# Tuning a minibinder against a peptidase A2 domain-containing protein

The starting design is a 79-residue minibinder that lays two helices against its target, a peptidase A2 domain-containing protein. Every structure and binding outcome described here comes from computation rather than experiment.

Target sequence: MAELSLTRARTIIRKTLTKGREEGFKPLSVVVLDTGGHVKAFEREDGASPGRFGIAQGKAYGAIMLGIGGRAQMARAEQQAYFFAAMNGVFGGKVVPVPGGVLVRDKRGTIIGAVGVTGDSSDNDVIAAVAGIEAVGLTPEE

Starting binder sequence: GREEQDRIWLEAAATLLRFHEAADASGSPEGARLFSEVREADWLLVRAVSNPDTTEEEFQRRLRDFRRASRRFERWARQ

Co-folded model of the target and the binder:
């Protein structure tokens, strides 16, 4: 199965954080998960609040395990809260179903990982993640 | 309909998690490879369930593919 290398994961994080700084976002936390949902890399900017790792991880975990980006997850959770709560219960409550969990696809459209970002608004978290993913020539799905 | 597809999605998610844990616990490259086939089939099934334009034919194809991958994983896990 295709996977993100550590080098590409670190570049995605660096470019995500750079975009956040350019836009004046609050301190971000950025995680990259492999297709198994395991952490490949994580960075937290100075000043980010405690617990941001868990939020970033939960956003990316939902993307990997459900195969849909955080925005689509949020839409489903808003429409069918009881169904989505049961779904998240299957995953031990680990899913954080809001924007900021972004699937990473290669040129063939294969999912090769996910990025989770937290620290500013959910929409701003996505802006940063998308910039980081595109900076390495990959396709984001938010 | 929607209720059946949602039930199938929920059941597939439970199956996927169980297989993920088994493959991880095994440490087996074959288990990991077979799990990745289940994961890919699940991703396609979820996309089909999530898209309102999905035909019944496409949904049933994705479900059959998921079930086939699942049976291959289960046969490996019994050994």
């Amino acid at each position: 199965m295709a996977e993100l290398s550590l080098t590409r994961a670190r570049t995605i994080i660096r470019k995500t954080l750079t975009k956040g700084r350019e836009e004046g976002f609050k301190p971000l936390s950025v995680v990259v998960l492999d297709t198994g949902g395991h952490v490949k890399a994580f960075e937290r900017e100075d000043g980010a609040s405690p617990g941001r790792f868990g939020i970033a991880q939960g956003k990316a975990y939902g993307a990997i395990m459900l195969g849909i980006g955080g925005r689509a997850q949020m839409a489903r959770a808003e429409q069918q809260a009881y169904f989505f709560a049961a779904m998240n219960g299957v995953f031990g409550g680990k899913v954080v179903p809001v924007p900021g969990g972004v699937l990473v696809r290669d040129k063939r459209g294969t999912i090769i990982g996910a990025v989770g970002v937290t620290g500013d608004s959910s929409d701003n978290d996505v802006i940063a993640a998308v910039a980081g993913i595109e900076a390495v020539g990959l396709t984001p799905e938010e | 309909g929607r209720e059946e597809q949602d039930r199938i999605w929920l059941e597939a998610a439970a199956t996927l998690l169980r297989f993920h844990e088994a493959a991880d616990a095994s440490g087996s490259p074959e288990g990991a490879r077979l799990f990745s086939e289940v994961r890919e089939a699940d991703w396609l099934l979820v996309r089909a369930v999530s898209n309102p334009d999905t035909t019944e034919e496409e949904f049933q194809r994705r479900l059959r593919d998921f079930r086939r991958a699942s049976r291959r994983f289960e046969r490996w896990a019994r050994q």

On binder helix 1, Trp9, Leu10, Ala13 and Leu17 cover a hydrophobic target surface that includes Phe83, Met87, Val90 and Phe91. At one end of this row, binder Asp6 forms a salt bridge with target Arg76; at the other, binder His20 hydrogen-bonds to the backbone of target Gly36. On helix 2, Arg39 and Trp43 hydrogen-bond to the target's backbone, and Arg47 pairs with target Glu141.

Each candidate makes one replacement in the current lead, the best design so far, and is ranked against it.

## 1. Leu17→Met

Predicted binding after Leu17→Met is stronger. Leucine rests against target Val90 and Phe91, and methionine keeps both while also reaching target Met65. Its longer, more flexible chain probably follows this hydrophobic surface better. This candidate becomes the current lead.

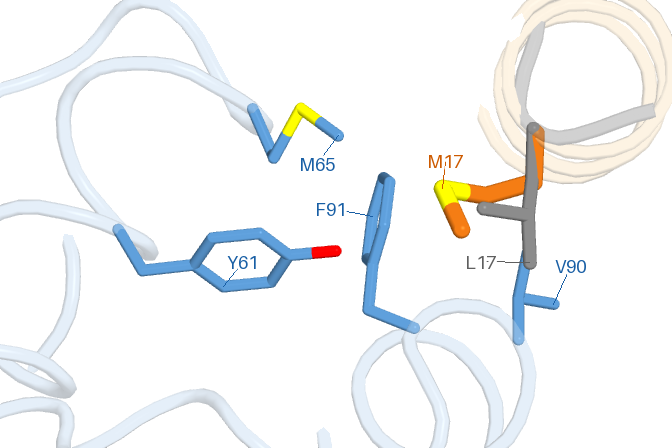
Leu17→Met, with the old side chain in gray, the new one in orange, and target Tyr61, Met65, Val90 and Phe91 in blue. Only one of the repeated predictions is pictured each time, with dashes for its possible hydrogen bonds; the description keeps to bonds found in a majority of the models.

## 2. Arg39→Tyr

Our calculations indicate that Arg39→Tyr strongly disfavors complex formation. The arginine on helix 2 hydrogen-bonds to the backbone of target Thr35. With tyrosine, the binder cannot be placed reliably, so there are no new contacts to read. A long, rigid side chain may not fit where arginine can bend. Arg39 stays.

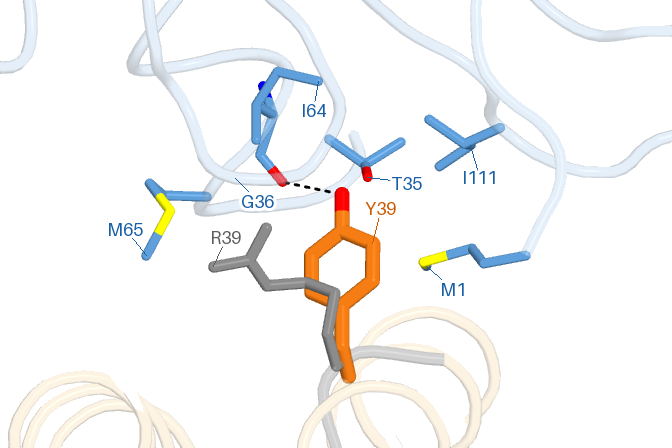
Arg39→Tyr beside target Met1, Thr35, Ile64 and Met65.

## 3. Ala13→Arg

If you make Ala13→Arg in this binder, predicted binding goes down sharply. Alanine sits in the hydrophobic row of helix 1, against target Met87 and Phe91. The arginine candidate yields no trustworthy model of the complex, plausibly because this spot accommodates neither its bulk nor its charge. The replacement is dropped.

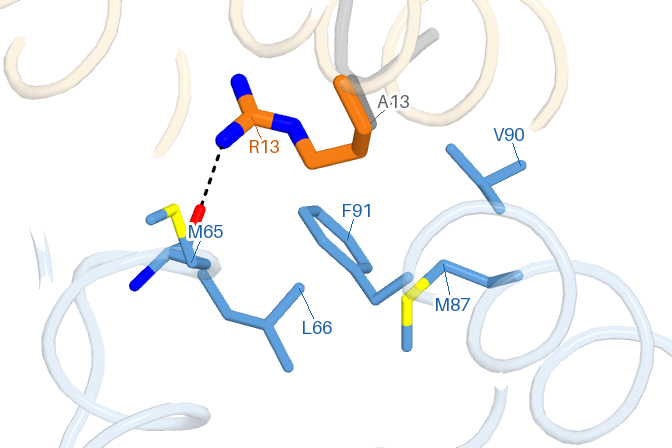
Ala13→Arg near target Met87, Val90 and Phe91.

## 4. His20→Lys

With His20→Lys, the modelled affinity for the target rises. Lysine keeps the hydrogen bond from helix 1 to the backbone of target Gly36, settles against that residue and adds a hydrogen bond to target His38. A flexible donor seems to suit this loop. Elsewhere, binder Arg39 shifts a backbone bond from target Thr35 to Met65, and binder Ala13 loses touch with target Met87. Lys20 is carried forward.

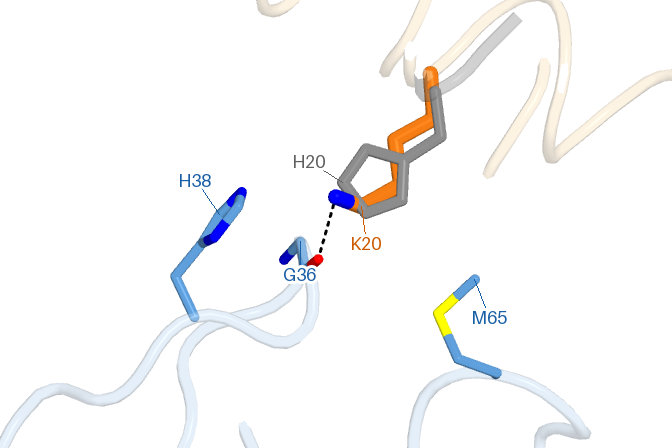
His20→Lys with target Gly36, His38 and Met65.

## 5. Arg47→Lys

Computed binding after Arg47→Lys is about the same. Either side chain puts a positive charge on helix 2 close to target Arg105, so any repulsion presumably remains. A new contact between binder Arg2 and target Gln80 brings no evident benefit, and the current lead keeps Arg47.

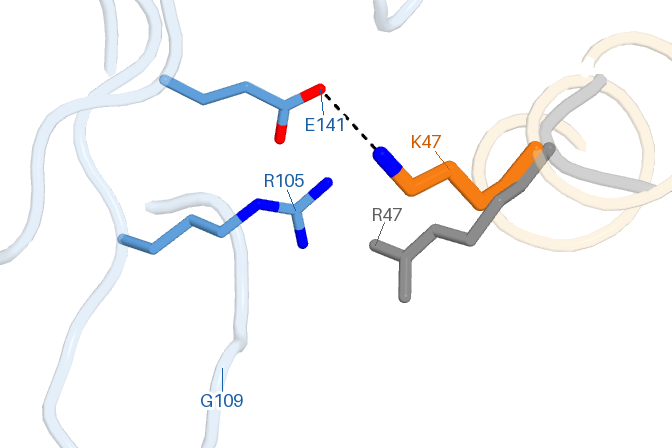
Arg47→Lys near target Arg105 and Glu141.

## 6. Ala13→Ser

The calculations indicate that Ala13→Ser heavily disfavors the complex. Serine touches target Phe91 as alanine does, but its hydroxyl is probably costly to bury in nonpolar surroundings. Other contacts also disappear: binder Leu10 leaves target Ala86, and binder Lys20 and Arg39 lose hydrogen bonds to target His38 and the Ile64 backbone, respectively. Alanine remains.

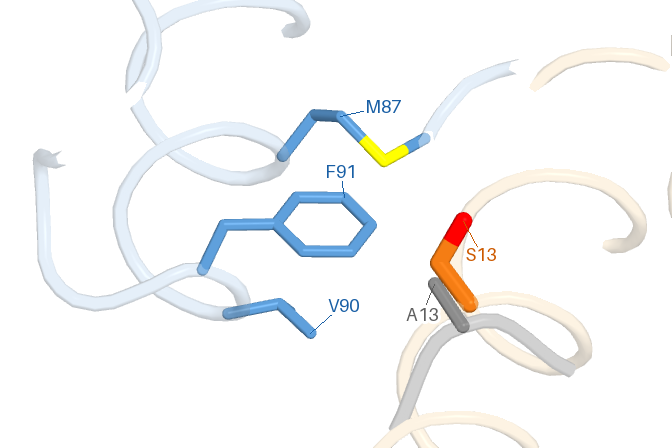
Ala13→Ser beside target Met87, Val90 and Phe91.

## 7. Arg2→Glu

If you make Arg2→Glu, predicted binding roughly stays put. Arginine, at the start of helix 1, lies near the like charge of target Arg76. Glutamate removes that mismatch but forms no lasting contact with the target, which may be why reversing the charge gains nothing. The replacement is not kept.

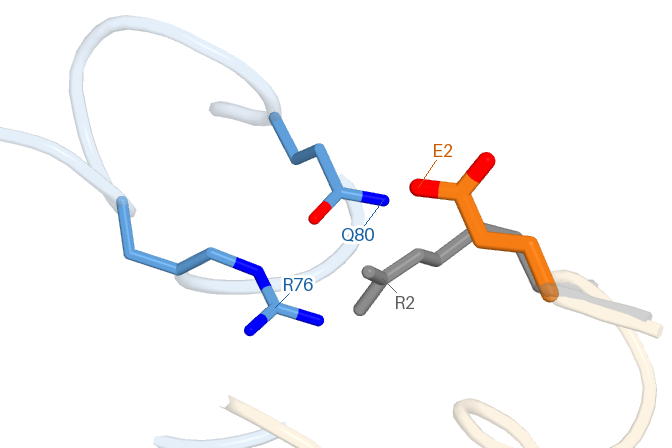
Arg2→Glu with target Arg76 and Gln80.

## 8. Asp6→Glu

With Asp6→Glu, the computed affinity falls steeply. Glutamate preserves the hydrogen bond to target Gln80 and the contact with target Phe83, but loses the salt bridge to target Arg76. That arginine now bonds to binder Ser50, while binder Trp9 loses target Leu66. The extra methylene likely misplaces the carboxylate, showing how much geometry can matter even when charge is conserved. Asp6 stays.

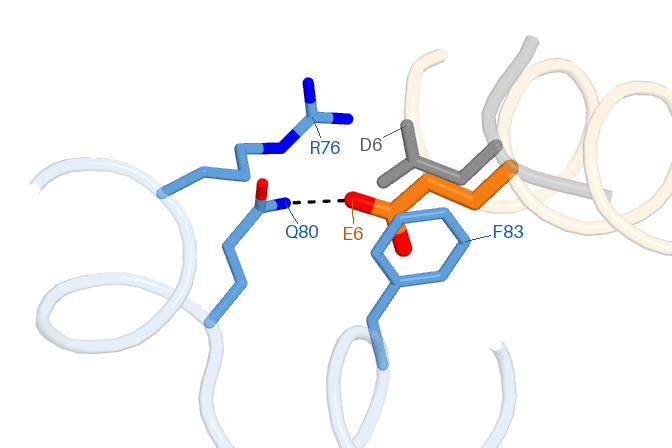
Asp6→Glu beside target Arg76, Gln80 and Phe83.

## 9. Arg39→His

Binding after Arg39→His is predicted to be stronger. In the current lead, arginine touches target Met1 and hydrogen-bonds to the backbone of target Ile64 and Met65. Histidine keeps those bonds and lies against Met65 instead of Met1. Its compact polar ring may fit where the larger tyrosine does not.

On helix 1, Leu10 gains contact with target Phe83 and Met17 with target Val90, while Lys20 shifts its packing from target Gly36 to Met65. His39 joins the current lead.

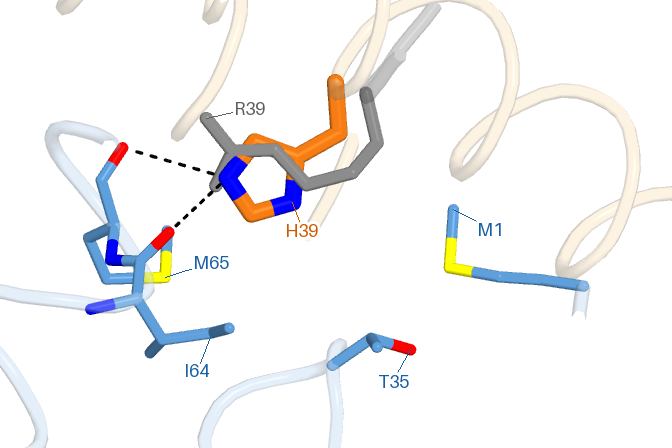
Arg39→His among target Met1, Thr35, Ile64 and Met65.

## 10. Glu40→Phe

Our calculations indicate that Glu40→Phe is roughly neutral toward complex formation. This helix 2 glutamate only grazes target Met1, and phenylalanine finds no consistent partner, while binder Leu10 loses target Phe83. A hydrophobic ring apparently adds little without a surface to cover. Glu40 is retained.

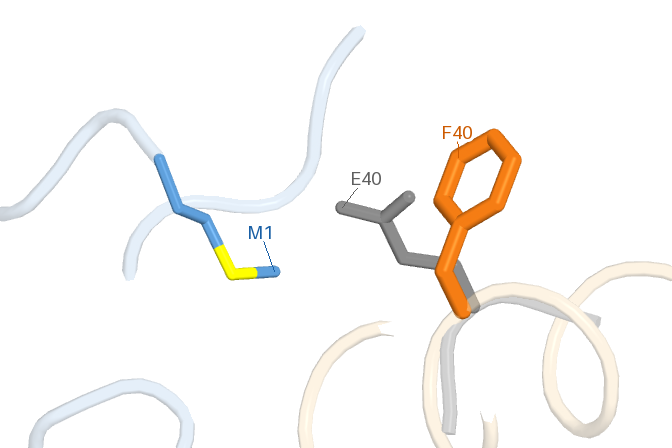
Glu40→Phe near target Met1.

## 11. Met17→Arg

Make Met17→Arg, and modelled binding goes down a long way. Arginine still lies against target Phe91, but exchanges methionine's nonpolar contact with target Val90 for a backbone hydrogen bond. Packing shifts elsewhere too, with binder Trp9 losing target Leu66 and binder Trp43 no longer resting on target Ile64. The new bond probably cannot repay the cost of putting a charge on a hydrophobic patch. Met17 stays.

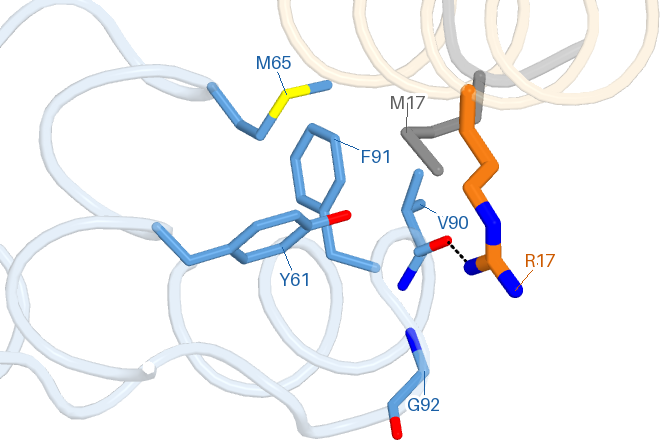
Met17→Arg with target Met65, Val90 and Phe91.

## 12. Val46→Ala

With Val46→Ala, the expected affinity stays about where it was. Valine on helix 2 only brushes target Leu66 and Ile68, and alanine still brushes Leu66, so there seems little to lose. Binder Ser50 gains a hydrogen bond to target Arg76, perhaps offsetting packing lost by binder Trp9 and Leu10. The current lead is unchanged.

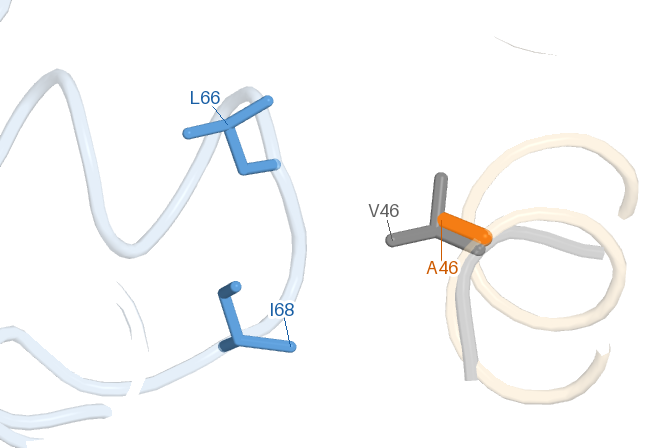
Val46→Ala beside target Leu66 and Ile68.

## 13. Ser36→Ala

Predicted binding after Ser36→Ala is essentially the same. Both side chains meet target Met1 from helix 2, which suggests that the hydroxyl contributes little. An added contact between binder Leu16 and target Met65 makes no clear difference, and Ser36 remains.

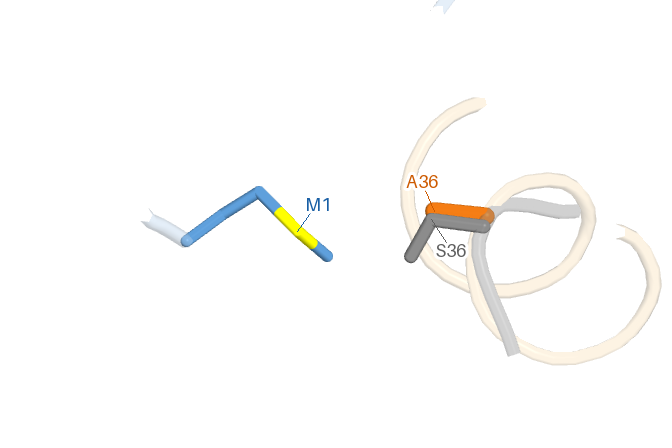
Ser36→Ala next to target Met1.

## 14. Ser50→Asn

By our calculations, Ser50→Asn favors complex formation. In the current lead, this helix 2 serine scarcely reaches target Arg76, whereas asparagine hydrogen-bonds to it. The longer side chain likely brings an acceptor within comfortable range of the arginine. Although binder Leu10 loses contact with target Phe83, this candidate becomes the current lead.

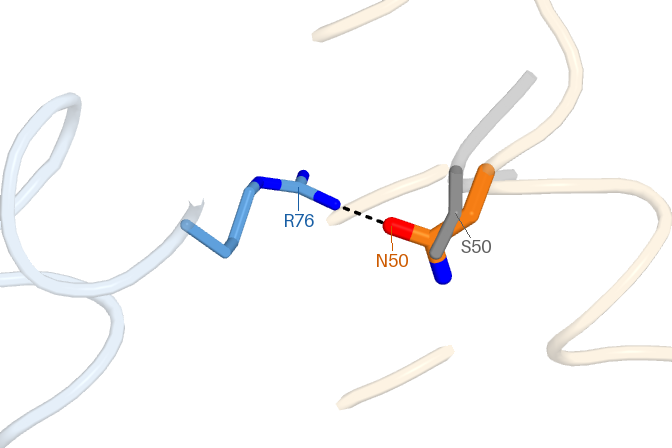
Ser50→Asn with target Arg76.

## 15. Ala13→Val

If you make Ala13→Val, computed binding goes down. Valine keeps alanine's contacts with target Met87 and Phe91 and adds target Val90, but binder Met17 loses its own contact with Val90. The branched side chain may crowd the interface, and valine is also less suited to helices than alanine. Ala13 is kept.

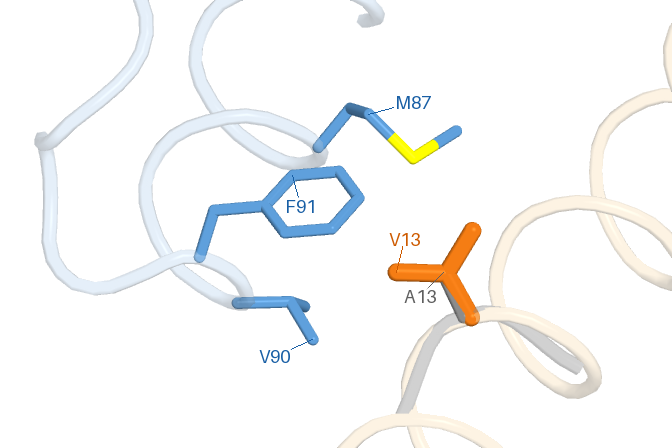
Ala13→Val among target Met87, Val90 and Phe91.

## 16. Trp9→Asp

With Trp9→Asp, the predicted affinity falls. Tryptophan spreads from helix 1 across target Leu66, Arg76, Phe83 and Met87, while aspartate retains only Met87 and forms no salt bridge with Arg76. Binder Leu10 gains target Phe83, and binder Arg47 bonds to the backbone of target Gly67, but these apparently cannot replace the broad ring. Trp9 stays.

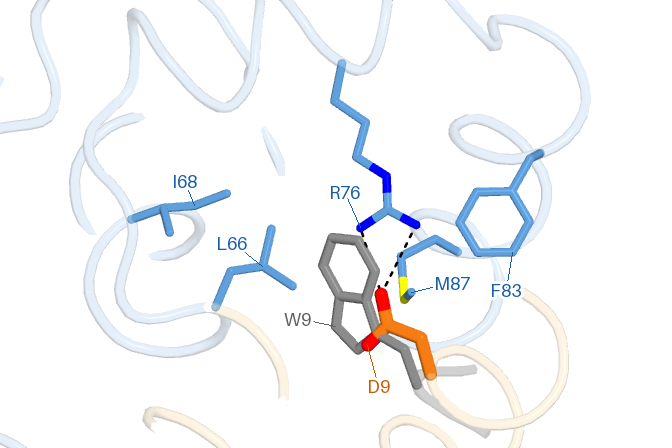
Trp9→Asp near target Leu66, Arg76, Phe83 and Met87.

## 17. Trp9→Phe

Modelled binding after Trp9→Phe is far weaker. Phenylalanine keeps target Leu66, Phe83 and Met87 but loses Arg76, while binder Leu10 and Glu40 pick up target Phe83 and Met1, respectively. Both replacements of Trp9 give up Arg76, suggesting that the indole's contact with it matters. The contacts do not explain why phenylalanine costs more than aspartate. The current lead keeps tryptophan.

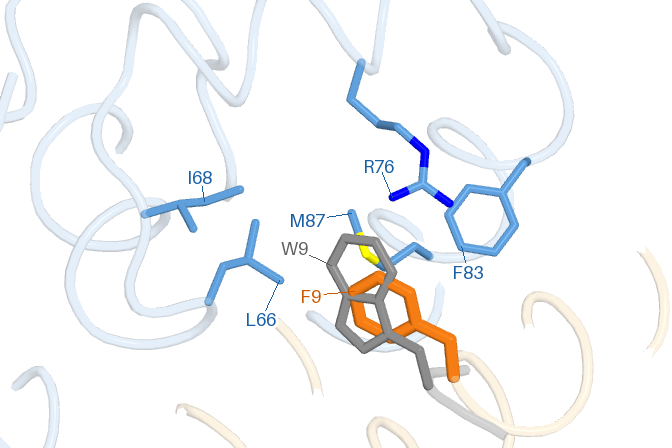
Trp9→Phe beside target Leu66, Arg76, Phe83 and Met87.

## 18. Asp42→Pro

Our calculations indicate that Asp42→Pro strongly disfavors the complex. Aspartate hardly meets target Met65, and proline has no stable target contact. However, proline lacks the backbone NH that a helix relies on and probably distorts helix 2. Consistent with that, nearby binder His39 loses its hydrogen bonds to the backbone of target Thr35 and Ile64, and packing rearranges along both binder helices. Asp42 remains.

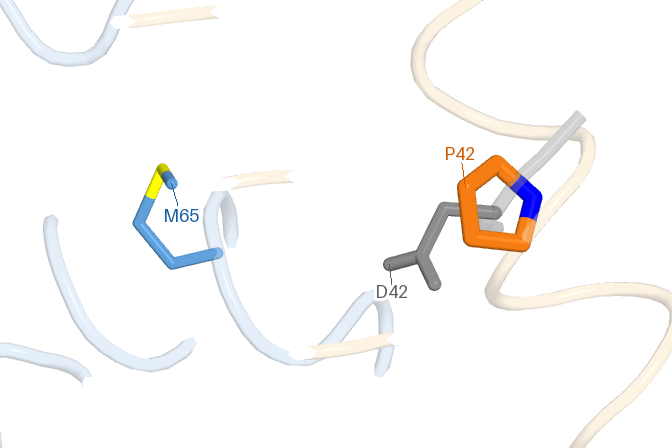
Asp42→Pro near target Met65.

## 19. Asn50→Gln

If you make Asn50→Gln, predicted binding holds about steady. Glutamine preserves the hydrogen bond to target Arg76 and adds contact with target Ile68, while binder Glu40 and Trp43 gain target Met1. The extra packing brings no clear advantage, so the amide's hydrogen bond appears to be what counts. Asn50 stays.

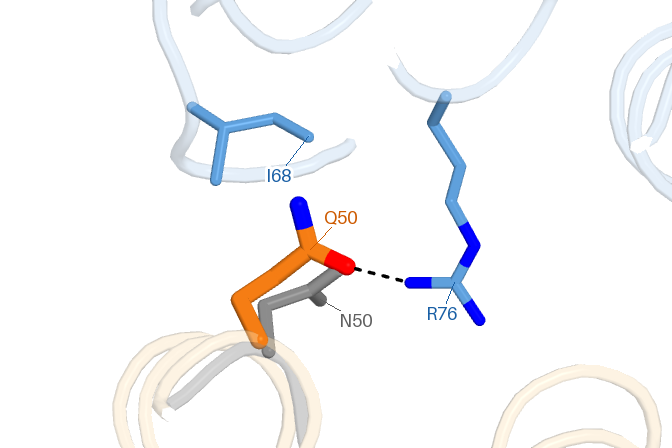
Asn50→Gln with target Ile68 and Arg76.

## The final design and what the target wants

The best design of the series is candidate 14, which combines Leu17→Met, His20→Lys, Arg39→His and Ser50→Asn. It ranks far above the start in predicted binding, and its interface is modelled with confidence.

Final binder sequence: GREEQDRIWLEAAATLMRFKEAADASGSPEGARLFSEVHEADWLLVRAVNNPDTTEEEFQRRLRDFRRASRRFERWARQ

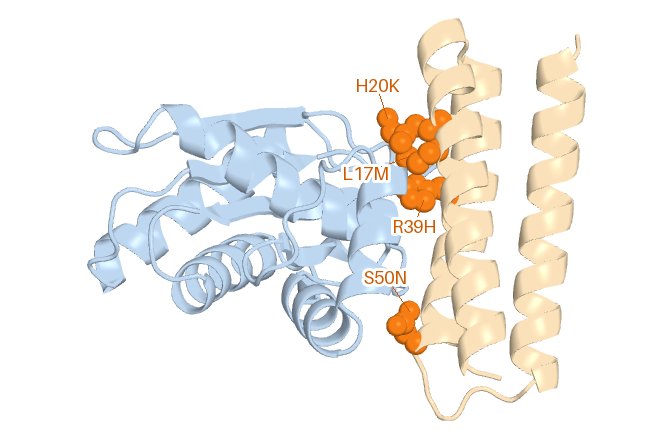
The whole final complex, with the target in pale blue, the binder in pale orange and the side chains that differ from the start as orange spheres.

The predictions favor a hydrophobic face on binder helix 1 with carefully matched side-chain sizes. Position 9 calls for tryptophan, spanning target Leu66, Arg76, Phe83 and Met87, with binder Leu10 alongside. Position 13 does best with small, nonpolar alanine, and position 17 with flexible methionine over target Val90 and Phe91.

Around this core, they favor polar groups of suitable reach: aspartate at binder position 6 and an amide at 50 for target Arg76, lysine at 20 for the target's Gly36 loop, and histidine at 39 for the backbone of target Thr35, Ile64 and Met65. Binder Trp43 also makes broad contact, although no candidate tests it or Leu10.

The replacements tried at binder positions 2, 36, 40, 46 and 47 change little. The predictions argue against arginine at 13 or 17, a hydroxyl or branch at 13, a smaller residue at 9, a longer acid at 6, tyrosine at 39 and proline within helix 2.